Reworking a minibinder against a histidine phosphatase family protein

The target was a histidine phosphatase family protein from Flavobacteriales, a family of enzymes named for the histidine they use in catalysis. The binder was an 81-residue minibinder. All the structures and binding effects I describe were computed; none was measured.

Target sequence: MKKLYLVRHAKSSWKNSGQRDFDRPLNKRGCNDAQEMGRRLNRSGEQPDLIVSSEANRAITTAEKLKSEFQNDPELRTDARLYHSSAATILNVINETSDRINTLCIVCHNPGISELNYLLTGNPIQMVTAAVAAIGLEINEWKEAFSDCGILLGYDYPKSINE

Starting design: MDFSIKDFGVNLKDLLEGRKYYEKHMPDSDIFSEKDVEIIKNILKELKKNGKVDPSKLSKEERLAFFRFLVMVKYLKEGDL

Backbone model:
């Protein structure tokens, strides 16, 4: 069984009106939330083997904050295809993942990341910023990942502890 | 049973604004194909005509396309995709 974490980037800022969407940074809340979600994953013992992120500033910064909290110090890569990509494109990136990886983390954008969770698990969750969908995939190789191949193991987000 | 379409308050203007946003910022994106746009338009037309759409009468592909649209509209209105 392979494990997949789908992560929507943390909260970003539009304070610089002339700034490209690609370059928007996390706001202070977003930085704190990304660190907190990394701490929760680290405490659970559910650290990924590999993190693959969109190249957008808010996505790569989220991925870096997650990585900084993981005791196993996983490899972090970017993939240009993940910037505002469809669920199908994100799935293609997943399909190309080396089979030596057992736990993969993807850091990406709405609507594609939410749709991919729905595609894989049948759960139409509109993912909030810094949310993590943990998915158990009933596959042996990443190239086998397809529609309905996953079971949603959990869905967590920064404010979940307040409810 | 996946979601209630009538509860979201979306319309054709929301689709047009979403498409404009993608054309401006991500012109190479395939997030809304011509087929997806037609699916979404047909669902919105049925909502306007009948006041509701039964999600069980939609194919999986149709449900996914409309869900994608709903997520886009919500988070575009909130200023962060």
């Amino acid at each position: 069984m392979k494990k997949l974490y789908l992560v929507r980037h943390a909260k970003s800022s539009w304070k610089n009106s002339g700034q490209r969407d690609f370059d928007r940074p996390l706001n202070k809340r977003g930085c704190n939330d990304a660190q907190e979600m990394g701490r929760r994953l680290n405490r659970s013992g559910e650290q990924p083997d590999l993190i693959v992120s969109s190249e957008a500033n808010r996505a790569i910064t989220t991925a870096e904050k997650l990585k900084s909290e993981f005791q196993n110090d996983p490899e972090l890569r970017t993939d240009a295809r993940l910037y505002h990509s469809s669920a199908a494109t994100i799935l293609n990136v997943i399909n190309e993942t080396s089979d030596r990886i057992n736990t993969l983390c993807i850091v990406c954008h709405n609507p594609g990341i939410s749709e991919l969770n729905y595609l894989l698990t049948g759960n139409p969750i509109q993912m909030v910023t810094a949310a993590v969908a943990a998915i158990g995939l009933e596959i042996n190789e990443w190239k086998e990942a397809f529609s309905d191949c996953g079971i949603l193991l959990g869905y967590d987000y920064p404010k979940s502890i307040n409810e | 049973m996946d979601f209630s379409i009538k509860d979201f308050g979306v319309n054709l203007k929301d689709l047009l604004e979403g498409r404009k946003y993608y054309e401006k910022h991500m012109p190479d994106s395939d997030i809304f194909s011509e087929k997806d746009v037609e699916i979404i338009k047909n669902i919105l037309k049925e909502l306007k005509k009948n006041g509701k759409v039964d999600p069980s009468k939609l194919s999986k592909e149709e449900r996914l396309a409309f869900f994608r649209f709903l997520v886009m509209v919500k988070y575009l209105k909130e200023g962060d995709l």

The starting design was modelled with its third helix against the target. There, F67 packed on S114, E115, Y118, P124, I125 and Q126, while R68 formed a salt bridge with E115. L64, V71 and M72 filled in around them, and K60 paired with D148. Near the binder's N-terminus, F3 sat on Y118 and P124. In a loop, I31 met S86 and P111. The C-terminal tail reached a polar, positively charged patch: D80 formed salt bridges with R24 and R58 and bonded to S12, and L81 packed on H84 and N110. That was our first baseline, and each mutant was compared with the best design so far.

1. We looked first at F67W/D80A/L81A. The predicted call was a large loss of binding, so the baseline stayed. F67 had been the broad aromatic contact, D80 the acidic one and L81 a greasy one at the tail. The mutant gave no pose we could trust, so there were no new contacts to read. Alanine at 80 cannot carry a charge to R24 and R58, which may have contributed, but the three mutations weren't separated.

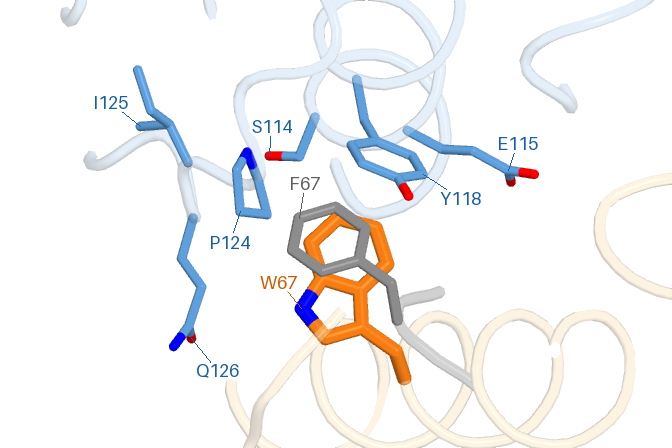
F67W beside target residues S114, E115, Y118, P124, I125 and Q126, with the old side chain gray, the new one orange and the target blue. Dashes in these pictures mark polar contacts in a single prediction; only those that persist from model to model count as bonds in the text.

2. The S29T/I31Q/G79I change was predicted to hurt binding badly, and the baseline was kept. I31 had packed on S86 and P111; Q31 instead made a hydrogen bond to the backbone of H84. T29, like S29, only grazed H84. At 79, the glycine's backbone bond to W14 disappeared. Swapping a greasy side chain for a polar one at 31 probably cost packing, though G79I could equally be to blame.

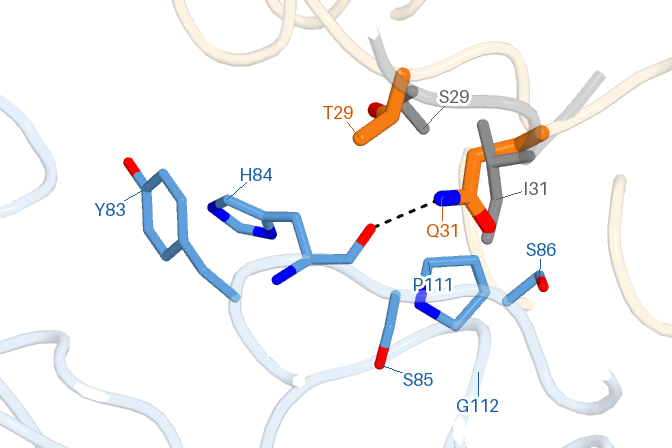
I31Q and S29T, near target residues Y83, H84, S85, S86, P111 and G112.

3. For the M1K/V37L/D80E mutant, we expected binding to be stronger than the baseline's, and it became the new baseline. E80 kept the bonds to R8 and S12 and the salt bridge with R24, lost the one with R58, and added packing on H9, K11 and S12. K1 came only lightly near G122 and P124, and residue 37 had no steady contact before or after. The longer acidic side chain may have helped by covering more surface without giving up its charge.

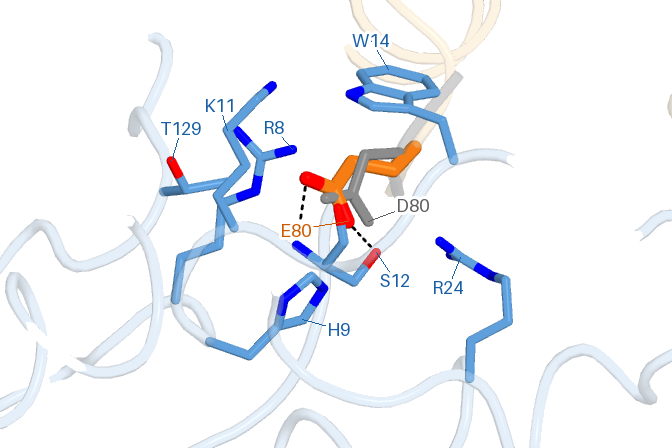
D80E, with target residues R8, H9, K11, S12, W14, R24 and T129.

4. Following I31Q/L64H, the complex was predicted to be less stable, and the baseline held. Q31 still touched P111 and bonded to the backbone of H84 and S85, but I31's packing on H84 was gone. H64 packed on Y118 and L119 just as L64 had. Further along the helix, Y75 and K74 lost contacts with Q126. A polar side chain at 31 again looked like a poor trade for a greasy one, with L64H as a possible accomplice.

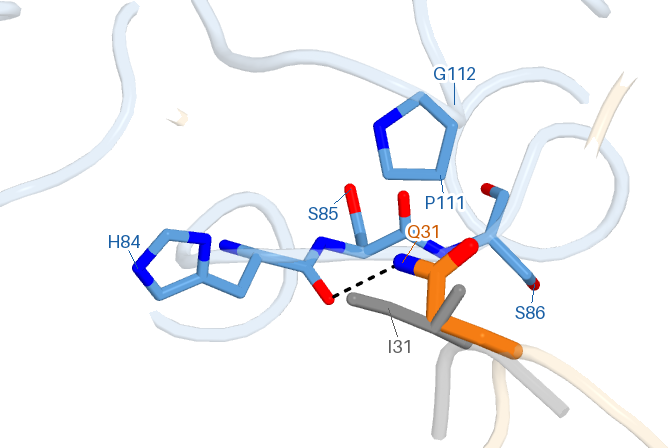
I31Q, with target residues H84, S85, S86, P111 and G112.

5. Next we looked at F3L/L81I. The predicted call was a large loss of binding, and the baseline was unchanged. L3 still packed on Y118 and P124, though without an aromatic ring. I81 lost L81's packing on H84 and N110 and its backbone pairing with N110, while its own backbone bonded to H9 and R58 instead. Leucine and isoleucine are equally greasy, so the branched shape may have suited this spot less well.

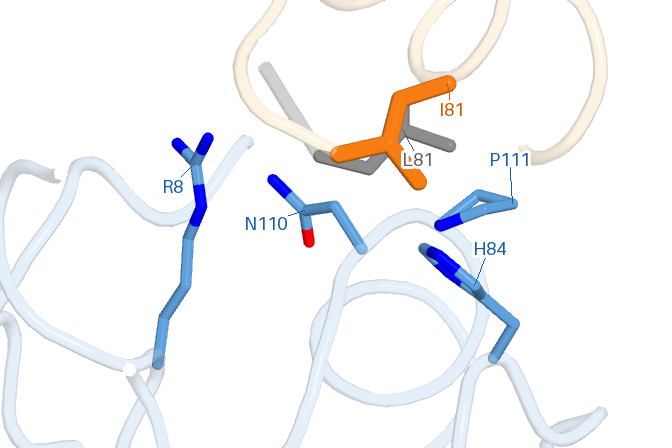
L81I, with target residues R8, H84, N110 and P111.

6. The L64A/G79R/L81I change was predicted to hurt binding badly, so it was dropped. A64 only brushed E115, Y118 and L119, where L64 had packed on Y118 and L119. R79 gained packing on W14, but I81 had no steady contact at all. Alanine is simply smaller than leucine, which may explain the thinner contact at 64; the share owed to each mutation stayed unknown.

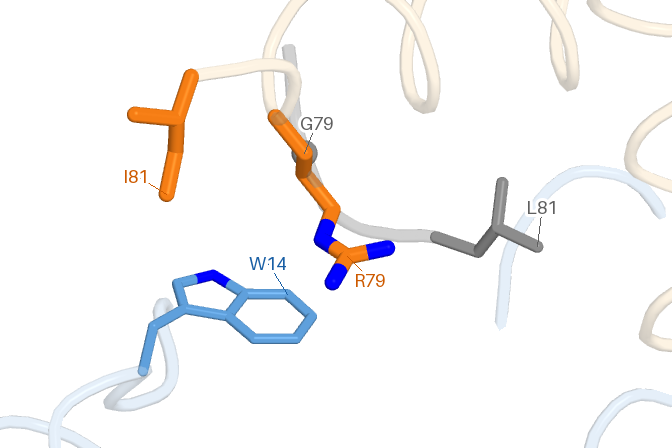
L81I and G79R, the old binder laid onto the new pose, with target residue W14.

7. For the K48E/Y75S mutant, we expected stronger binding than the baseline's, and it took over as baseline. Y75 had packed on R8, N110 and Q126 and bonded to the backbone of Q126 and M127. S75 kept just one hydrogen bond, to N110. Residue 48 touched nothing steadily either way. Elsewhere, K1 now bonded to N123 and packed on P124. The contacts don't really explain why losing so much at 75 should go with a gain.

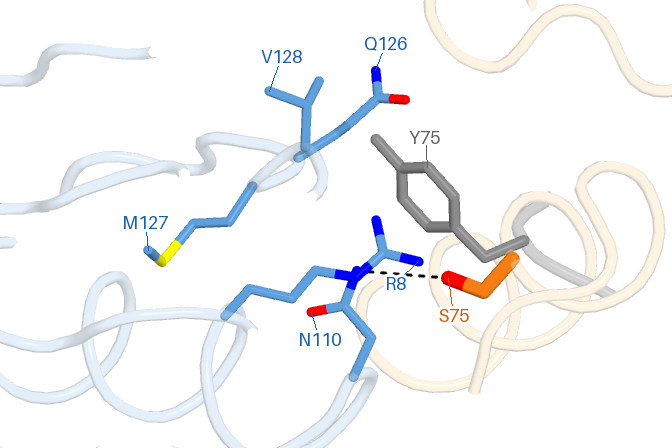
Y75S, with target residues R8, N110, Q126, M127 and V128.

8. Following D30Q/M72K/E80P, the complex was predicted to be far less stable, and we kept the baseline. D30's hydrogen bonds to S86 and T89 vanished with Q30. K72 merely skimmed P111, where M72 had packed. P80 touched W14 but lost every bond E80 had made to R8 and S12. Proline has no acidic group to offer this polar patch, a likely part of the trouble.

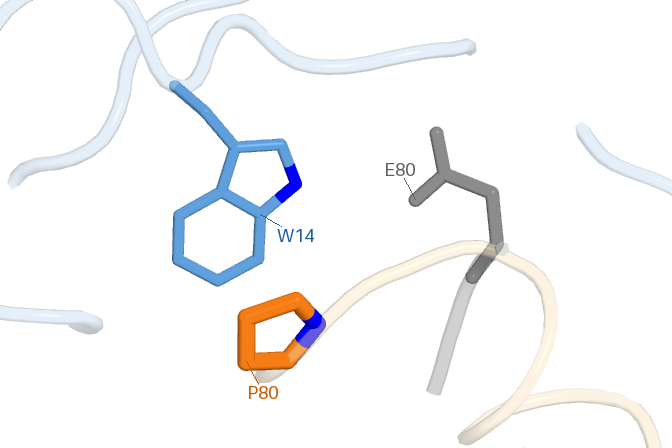
E80P, the old binder laid onto the new pose, with target residue W14.

9. We then looked at F67L/V71N/L81Q. The predicted call was a large loss of binding, and the baseline stood. The whole pose shifted. L67 and Q81 had no steady contact, and N71 barely reached P111 and Q126, where V71 had packed on N110, P111 and S114. Three greasy contacts had been made smaller or more polar together, which probably loosened the interface, but no single one can be blamed.

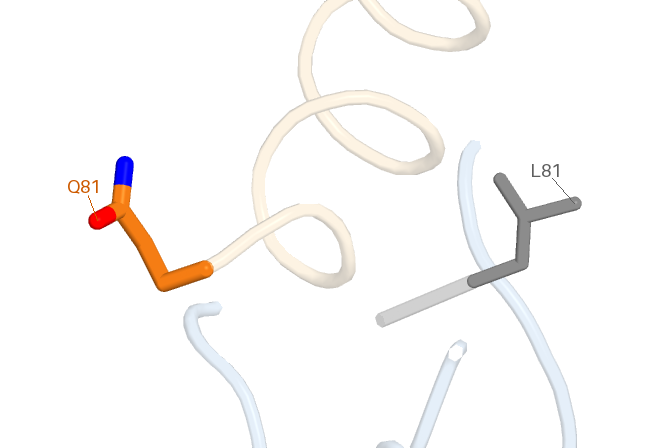
L81Q, the old binder laid onto the new pose, with no target residue close enough to be drawn.

10. The F67Y/R68H/E78D change was predicted to hurt binding badly, leaving the baseline in place. Y67 kept only P124 from F67's set of S114, E115, Y118 and P124. H68 packed on E115 without R68's salt bridge, and D78 lost E78's salt bridge with R8 while keeping its backbone bond to K11. Histidine is less reliably charged than arginine, a plausible weakness opposite an acid, though only one of three suspects.

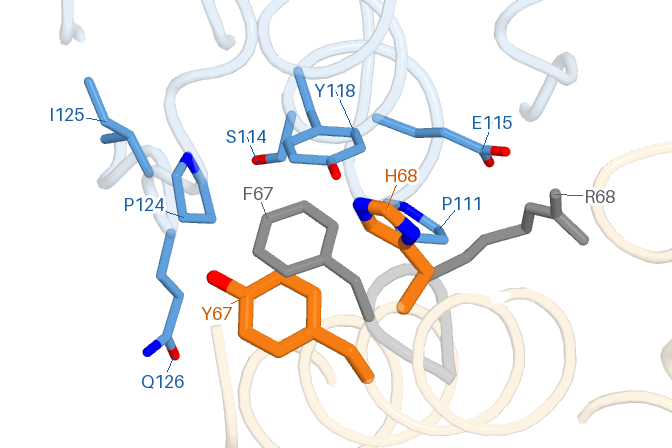
F67Y and R68H, with target residues P111, S114, E115, Y118, P124, I125 and Q126.

11. For the F8I/E78R mutant, we expected weaker binding than the baseline's, so it went no further. I8 lost F8's packing on Q126. R78 kept the backbone bond to K11 but not the salt bridge E78 had made with R8. Putting arginine near another arginine sets like charges together, which may well have counted against it.

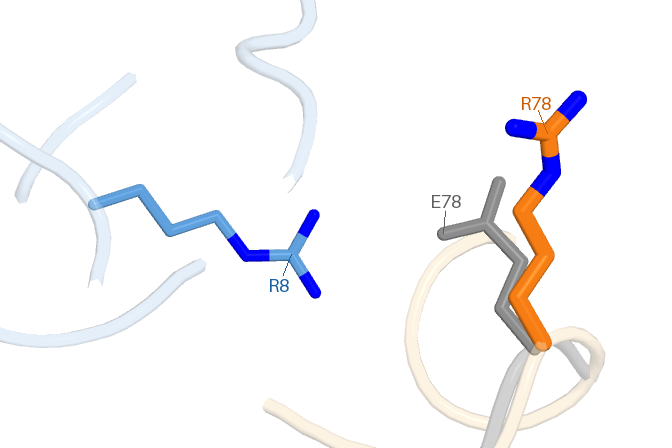
E78R, with target residue R8.

12. Following K1V/F8Y/R68H, the complex was predicted to be less stable, and the baseline survived. V1 lost K1's hydrogen bond to N123 and its packing on N123 and P124, and Y8 only grazed Q126. H68 did better here than before, packing on P111 and E115 and bonding to E115, but the salt bridge was still missing. Valine cannot make K1's side-chain polar contacts, one possible reason for the loss.

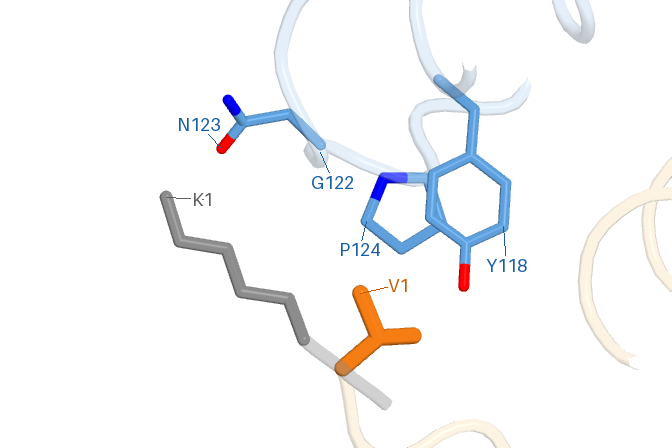
K1V, with target residues Y118, G122, N123 and P124.

13. We looked at R63Y/E80Y after that. The predicted call was reduced binding, and the baseline remained. Y63 gained packing on Y118, which R63 had barely met. Y80 bonded to K11 and packed on K11 and T129, but lost E80's side-chain bonds to S12 and its contact with H9. F3 also lost its packing on Y118 and P124. Giving up the acid at 80 may have outweighed the new contact at 63.

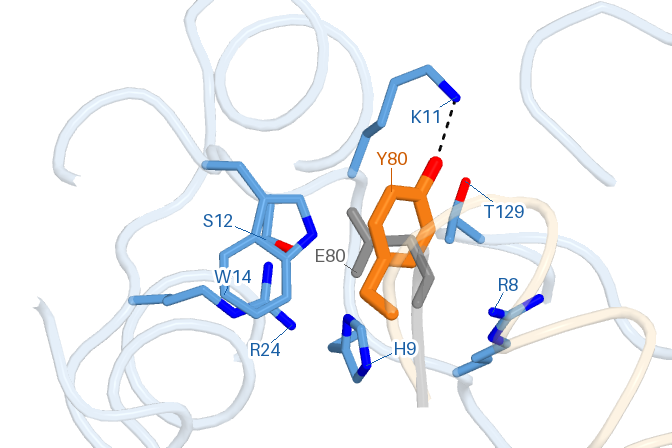
E80Y, with target residues R8, H9, K11, S12, W14, R24 and T129.

14. The D30E/S75G/E80D change was predicted to be about neutral for binding, so the baseline was not replaced. E30 only skimmed S86 and T89, and G75 lost S75's bond to N110. D80 kept the bonds to R8 and S12 and regained salt bridges with R24 and R58, in exchange for E80's packing on H9, K11, S12 and T129. Either acid can answer the positive charge here, which may be why little changed overall.

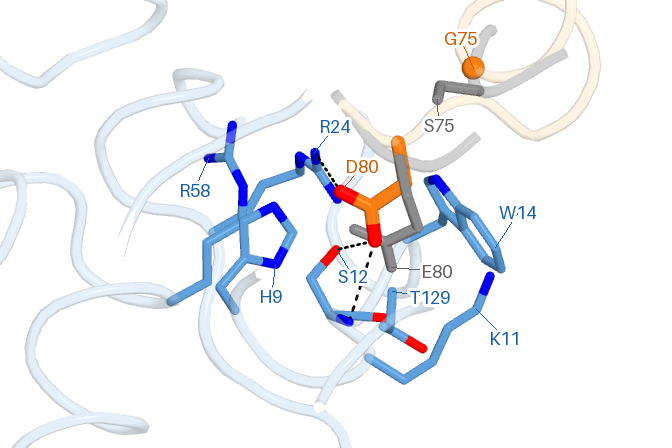
E80D and S75G, with target residues H9, K11, S12, W14, R24, R58 and T129.

15. For the I31M/F67Y/E80I mutant, we expected binding to be far weaker than the baseline's, and it was set aside. M31 packed on H84 and P111 exactly as I31 had. Y67 held E115, Y118 and P124 but not S114, and bonded to the backbone of I125. I80 kept packing on K11 and T129 but lost the side-chain bonds to S12. An uncharged, greasy residue at 80 seems a poor match for this polar patch, although Y67 may share the cost.

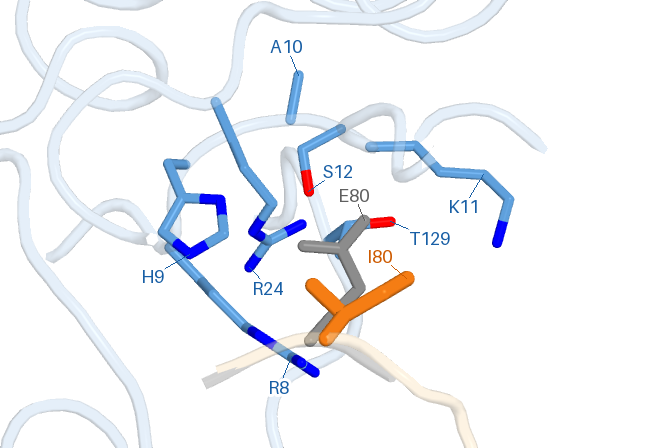
E80I, with target residues R8, H9, A10, K11, S12, R24 and T129.

16. Following D2V/M72Y, the complex was predicted to be about equally stable, so the baseline again carried over. V2 brushed Y118 and P124, much as D2 had brushed P124. Y72 packed on P111 just as M72 had. D30's bond to S86 was lost. Both methionine and tyrosine offer a sizeable surface to a proline, which may be why the swap made little difference.

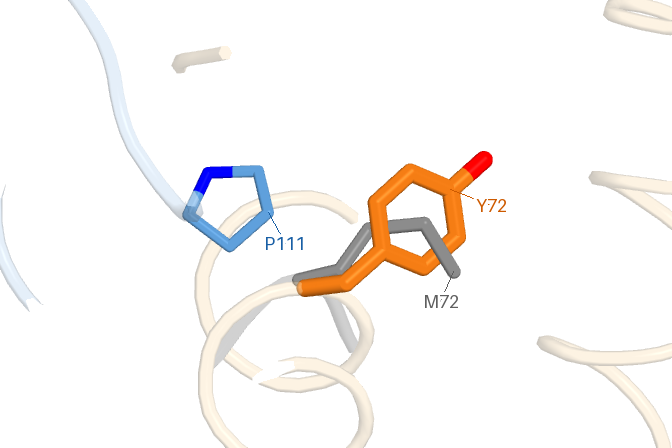
M72Y, with target residue P111.

The overall best was therefore the K48E/Y75S mutant, which also carries M1K/V37L/D80E. It was predicted to bind far more strongly than the starting design, with a confidently modelled interface.

Final design: KDFSIKDFGVNLKDLLEGRKYYEKHMPDSDIFSEKDLEIIKNILKELEKNGKVDPSKLSKEERLAFFRFLVMVKSLKEGEL

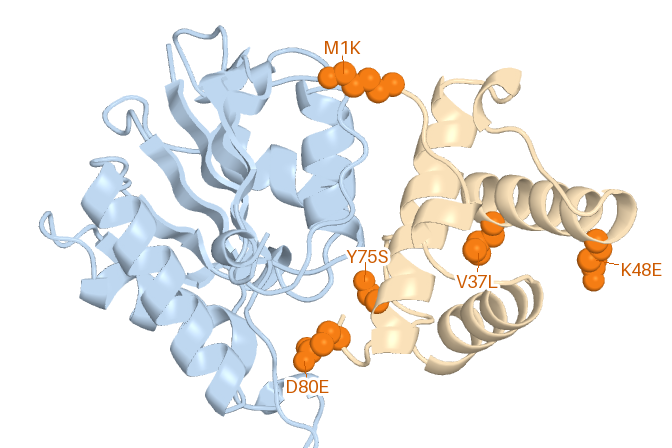
The whole final complex, with the target pale blue, the binder pale orange, and side chains that differ from the start shown as orange spheres.

So what does this target want from a binder? Most mutations came in groups, so these are leanings, not proofs. At 80, the predictions favor an acid, glutamate or aspartate, facing R8, S12 and R24; alanine, proline, tyrosine and isoleucine all appeared in losing mutants. At 81 they favor leucine against H84, since every mutant with alanine, isoleucine or glutamine there lost heavily. At 67 they favor phenylalanine over S114, E115, Y118 and P124; tryptophan, leucine and tyrosine all came with large losses.

Around that core, they favor arginine at 68 opposite E115, glutamate at 78 opposite R8, and greasy side chains at 64 and 71. Position 31 looks best greasy, against H84 and P111, as both glutamine mutants lost. Position 72 needs bulk against P111: tyrosine was tolerated, while lysine appeared in a poor mutant. Lysine at 1, near N123 and P124, and phenylalanine at 3 and 8 also look worth keeping. Position 75 is more forgiving: serine came with a gain, and glycine with no clear change.

What to avoid, on these predictions, is stripping the acid from the tail, putting positive charge near R8, or trading the greasy contacts around P111 and Y118 for small or polar ones.